The starting design is a 90-residue minibinder that sits against its target, a spore photoproduct lyase family protein from Bacillota, using its first helix, a loop and several strands.

Target sequence: MEHNDKTEIRFTINIQKVRDNFEVRTANINDRIDASIKAIKSDYPVGFIIAPVFIYDGWKDEYKQILFDLKNKLPSDLKHPLTFEVISHRYTMKAKNIINQIFPDNTLPMTEEERTFKYGQFGYGKYVYPKEELNNLKEFFKTTIEEIFPNGKIKYII

Starting binder: GIRVDVDVSDDDIEVTVELDPDEELTDELVEDIIDAVLRALLENIARRFFSRSDSKSRAIVVSIHENPDGDIEIIVGGFVITISPDNLSN

Binder helix 1 runs from target F122 and Y124 along the target helix bearing K94, I98 and I102. The binder loop around V61 pairs with the backbone of target F22, while binder strand 3 reaches target I87, Y156 and Q121. All structures and effects on binding here are computed rather than measured. Substitutions are in the binder, and each candidate is compared with the parent sequence, the best design so far.

## Candidate 1

R39M/H65Y/E66K is likely to be very detrimental to binding. In the parent sequence, binder R39 hydrogen-bonds to target Q101, binder H65 to target Y156, and binder E66 rests against target Q121 and F122. The variant cannot be placed reliably, so its contacts cannot tell us which substitution matters.

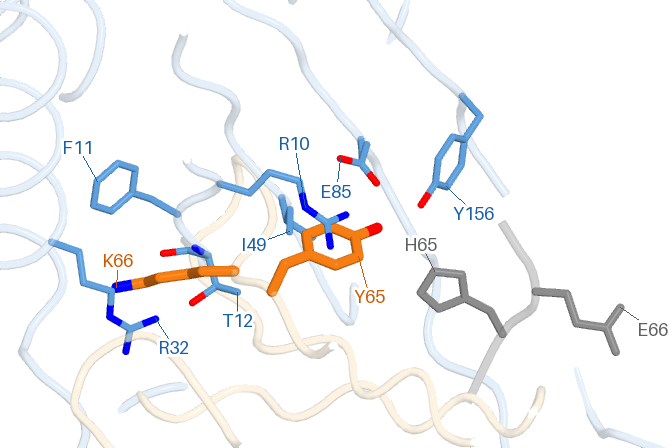
H65Y/E66K laid onto the parent's pose, with old side chains gray, new ones orange and target residues, including R10, E85 and Y156, blue. The close-ups each come from a single predicted structure, whose polar contacts are dashed; the discussion ignores those that don't recur across predictions.

## Candidate 2

D27P/V61S gives a better predicted binder and becomes the parent sequence. Binder S61 gives up valine's contacts with target P52, F54 and L108, but keeps the backbone pairing with target F22 and adds another hydrogen bond to that backbone. Binder P27 settles against target F122, which the aspartate only grazed. Either the added polar bond or the ring contact could account for the gain.

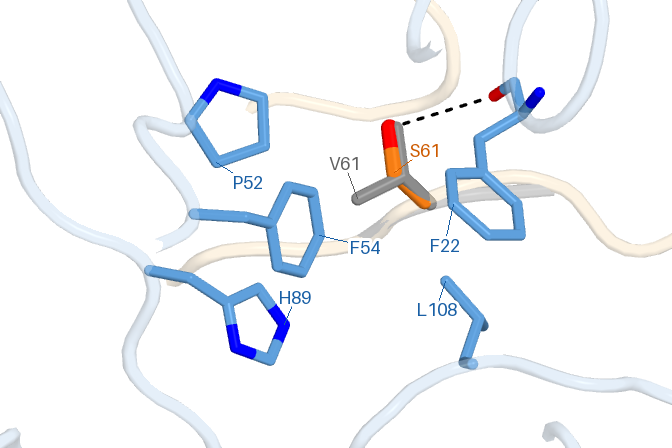
V61S beside target F22, P52, F54 and L108.

## Candidate 3

The E66Y/P68Y/V80Y variant is predicted to bind far worse than the parent sequence. Binder E66 had hydrogen-bonded to target Q121 and Y124 and formed a salt bridge with target K126, which tyrosine cannot reproduce. Binder P68 lay against target Y156, and binder V80 was peripheral. Lost charge or added bulk may be responsible, but no dependable pose emerges.

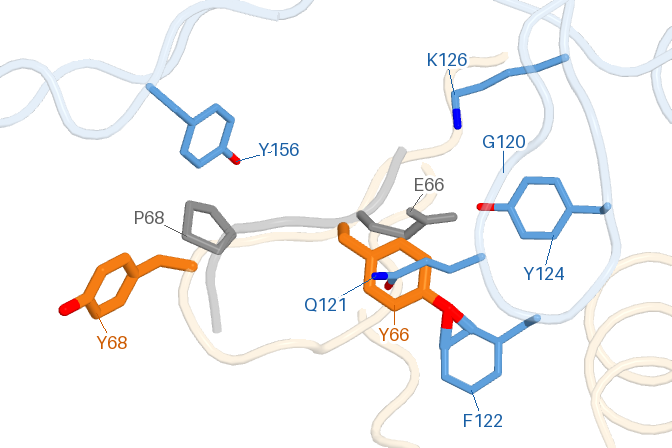
E66Y/P68Y near target Q121, Y124, K126 and Y156.

## Candidate 4

The model suggests that E31L/F50E leaves affinity lower than before. Binder L31 still meets target Y124 but loses target K94, a natural partner for an acid. Binder E50 abandons the contact phenylalanine made with target F103. Both substitutions plausibly mismatch their surroundings, one removing charge beside a lysine, the other bringing charge to a hydrophobic patch.

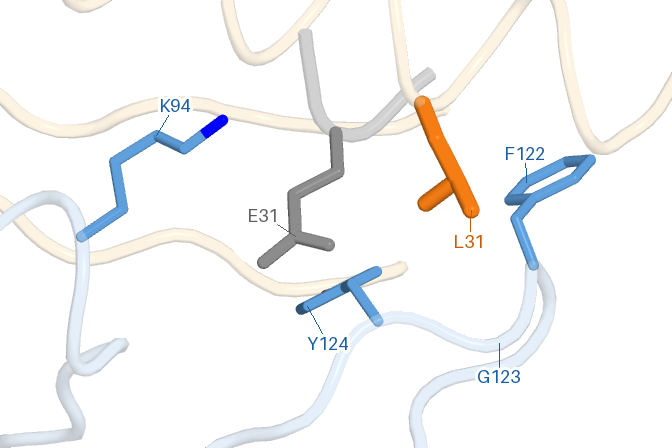
E31L beside target K94 and Y124.

## Candidate 5

E31Y/L38W/G77L is expected to harm binding severely. Previously, binder E31 touched target K94 and Y124, binder L38 fitted against target A95 and I98, and binder G77 paired with the backbone of target V24. All three replacements are larger, so crowding is a reasonable guess, though the new pose is too uncertain to show it.

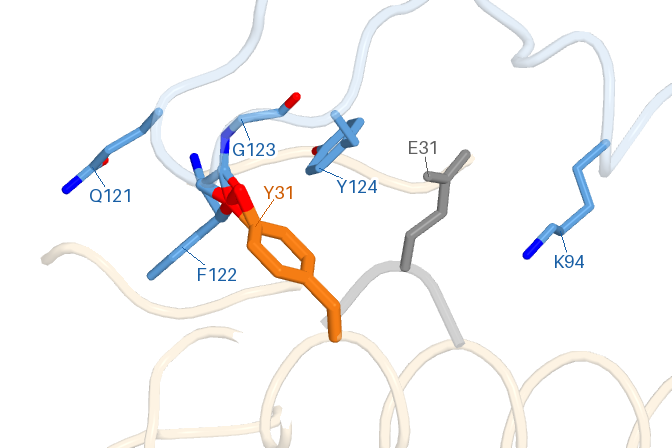
E31Y near target K94, F122 and Y124.

## Candidate 6

E31D/A59I yields a worse binder in the prediction. Locally it looks attractive: binder D31 forms a salt bridge with target K94, and binder I59 adds target F22, E23 and T107 to alanine's partners. Elsewhere, however, binder G77 and F79 lose target V24, and binder T82 loses its hydrogen bond to target R10. A bulkier loop may shift the neighbouring interface.

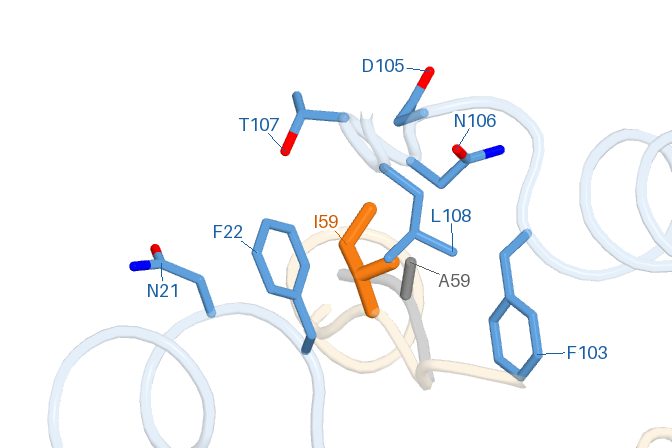
A59I among target F22, N106, T107 and L108.

## Candidate 7

The L38V/S55R/S63T variant is modelled as a better binder than the parent sequence, and replaces it. Binder R55 reaches target F103, where serine had no stable contact, and arginine generally sits well against aromatic rings. The smaller binder V38 keeps target A95 but releases target I98. Binder T63 leans on target R90 instead of hydrogen-bonding to its backbone. The individual contributions cannot be separated.

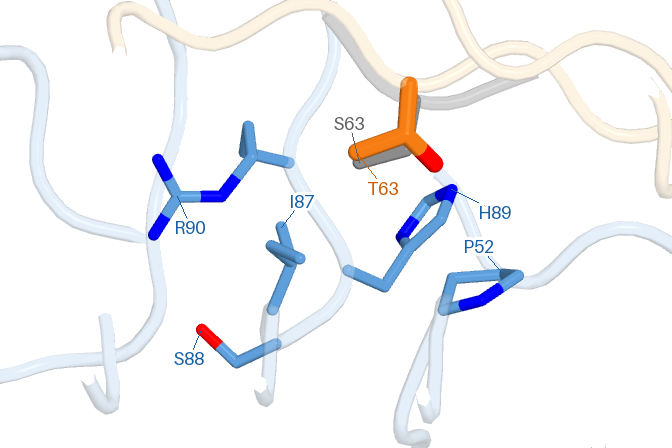
S63T beside target P52, H89 and R90.

## Candidate 8

The model suggests that R39L/F49W/E66R/V80I leaves affinity far lower. Binder R66 still bonds to target Q121 but loses target G120 and Y124, and binder L39 cannot keep the hydrogen bond to target Q101. Binder W49 retains target V24 and binder I80 engages target I49, while binder S61 loses its pairing with target F22. Charge reversal near target K126 is a suspect, since every candidate so far lacking an acid at binder position 66 fares badly.

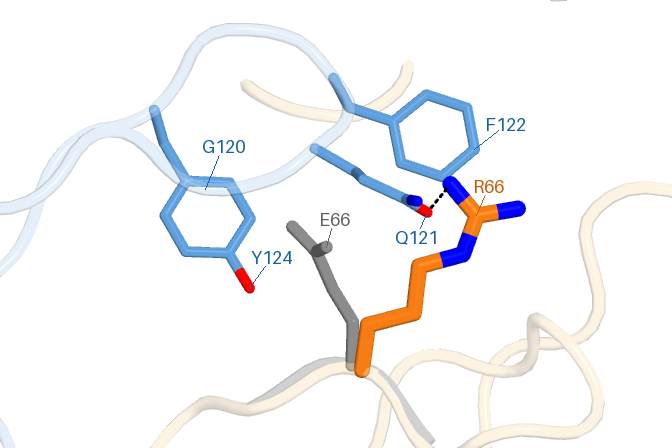
E66R beside target G120, Q121, F122 and Y124.

## Candidate 9

D35A/D54Q is predicted to benefit binding and is carried forward. Binder A35 stays against target K94 without the former salt bridge, and binder position 54 has no lasting contact before or after. Binder S61 and V62 regain hydrogen bonds to target F22 and H89, respectively. Alanine may stabilize helix 1, but the contacts at the substituted positions do not explain the gain.

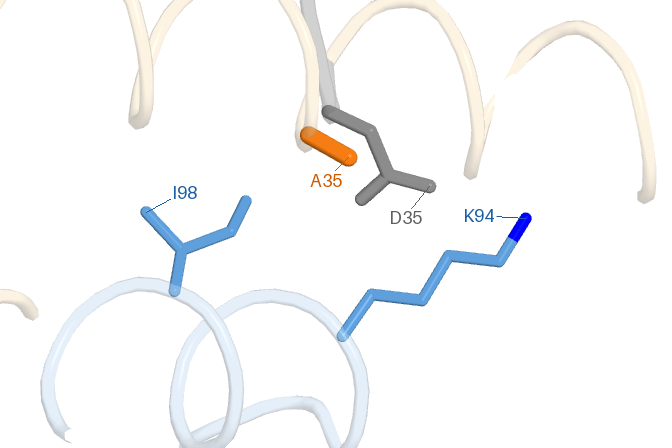
D35A beside target K94 and I98.

## Candidate 10

P27M/I34L brings essentially no change in predicted binding, and the parent sequence stays. Binder M27 adds target F122 to proline's contact with target G123, while binder L34 meets target Y124 as isoleucine did. Losses elsewhere, including binder V30 against target Y124, may offset the extra packing.

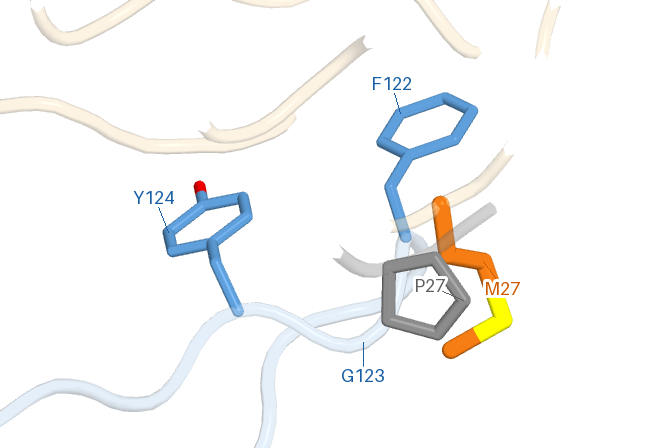
P27M near target F122, G123 and Y124.

## Candidate 11

The E31Y/R58Y/T63E variant is computed to bind worse than the parent sequence. Binder Y31 keeps glutamate's neighbours but lacks its charge. Binder Y58 trades a hydrogen bond to the backbone of target E23 for one to target R25. Binder E63 loses threonine's bond to the backbone of target R90, and the adjacent binder V62 loses its bond to target H89, so a longer, charged side chain may unsettle this strand.

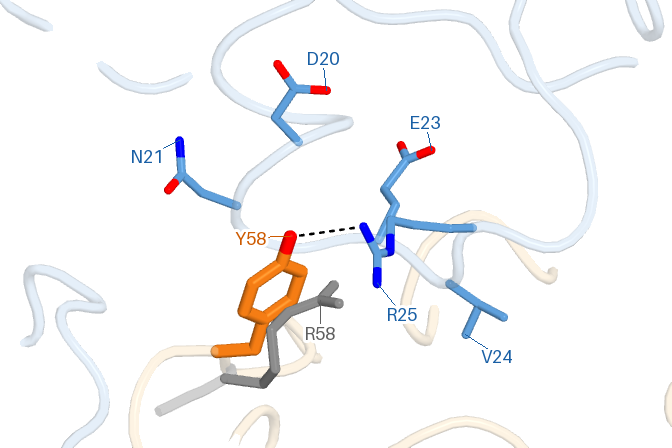
R58Y near target E23, V24 and R25.

## Candidate 12

The model suggests that E31D/I45L/K56R/I74L raises affinity, making this the parent sequence. Binder R56 forms a backbone-to-backbone hydrogen bond with target D105, which lysine only brushed. Binder D31 keeps target K94 and Y124, binder L45 eases away from target V24, and binder position 74 stays off the interface. Binder L42 and F50 gain target F103 and V24, respectively, perhaps reflecting a better-seated helix. E31D also appeared in candidate 6, so it is no guarantee of improvement.

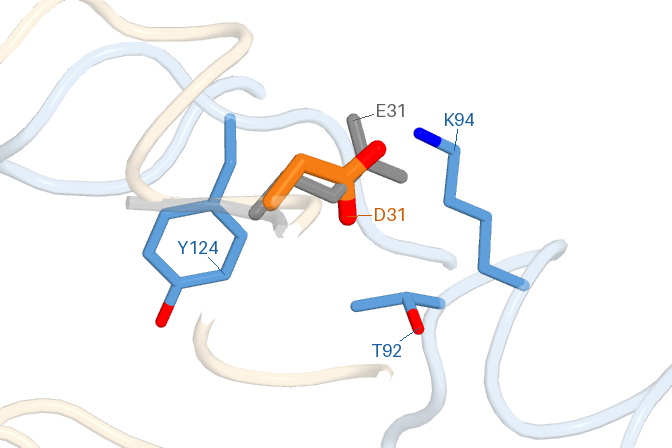
E31D beside target T92, K94 and Y124.

## Candidate 13

F50L/A59Y/P68A/E73Q is likely to weaken binding, by the model's estimate. Binder L50 and A68 retain their partners, and binder Y59 adds hydrogen bonds to target T107. But binder Q73 gives up the salt bridge with target R10, and binder R56 loses its bond to target D105. As in candidate 6, enlarging binder position 59 adds local contacts while others disappear, though neither candidate isolates its effect.

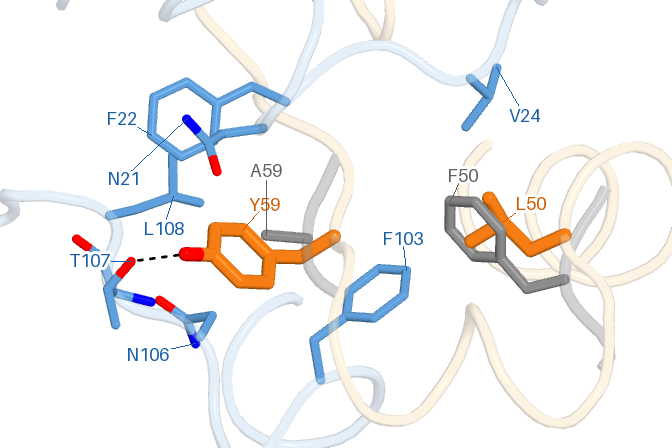
A59Y/F50L among target F22, V24, F103 and T107.

## Candidate 14

R39E/E66D makes no appreciable difference to predicted binding and is not kept. Binder D66 preserves the hydrogen bond to target Y124 and the salt bridge with target K126, suggesting that charge matters more than length here. Binder E39 still touches target I98 but loses the bond to target Q101, which therefore looks dispensable.

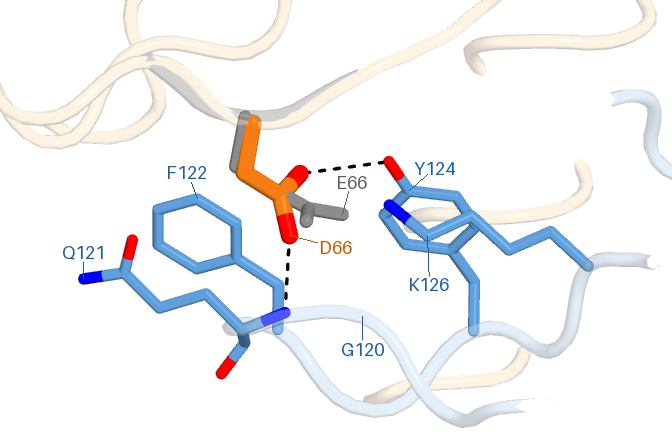
E66D beside target Q121, Y124 and K126.

## Candidate 15

The F49Y/S57R variant is predicted to bind about as well as the parent sequence, which stands. Binder Y49 lies against target V24 just as phenylalanine did, and binder R57, like serine, only skims target D105. Neither the hydroxyl nor the charge appears to find a new partner.

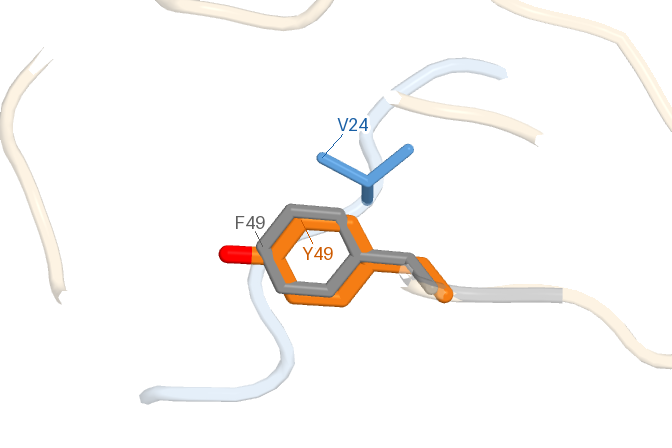
F49Y beside target V24.

## What the target wants

The best design overall is candidate 12, predicted to bind far better than the start, with a confidently modelled interface. It carries D27P/E31D/D35A/L38V/I45L/D54Q/S55R/K56R/V61S/S63T/I74L.

Final binder: GIRVDVDVSDDDIEVTVELDPDEELTPELVDDIIAAVVRALLENLARRFFSRSQRRSRAISVTIHENPDGDIELIVGGFVITISPDNLSN

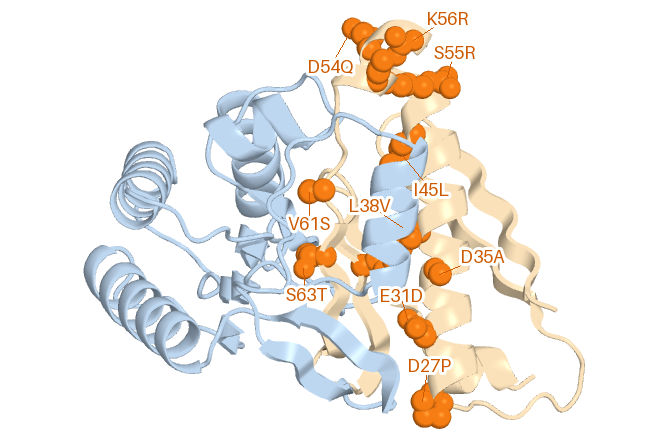
The final complex, with the target pale blue, the binder pale orange and side chains that differ from the start as orange spheres.

Because substitutions always come in groups here, preferences at single positions are inferences. The predictions favor a hydrophobic binder face: V30 and I34 against target Y124, a modest side chain at binder position 38 against target A95 and I98, and binder L42, A46, F49, F50 and I60 over the patch around target V24 and F103.

They also favor well-placed acids: glutamate or aspartate at binder position 66 for target Y124 and K126, an acid at binder position 31 near target K94, and binder E73 opposite target R10. The acid at binder position 35 can go, with binder D32 still bridging to target K94. Small residues suit the binder's loop and adjoining strand, with A59 beside target L108, and S61 and T63 hydrogen-bonding to the target backbone. Binder H65 keeps its bond to target Y156.

The predictions argue against basic or aromatic residues at binder position 66, an acid at 50 or 63, and added bulk at 38, 59 or 77, even where a larger side chain gains contacts of its own.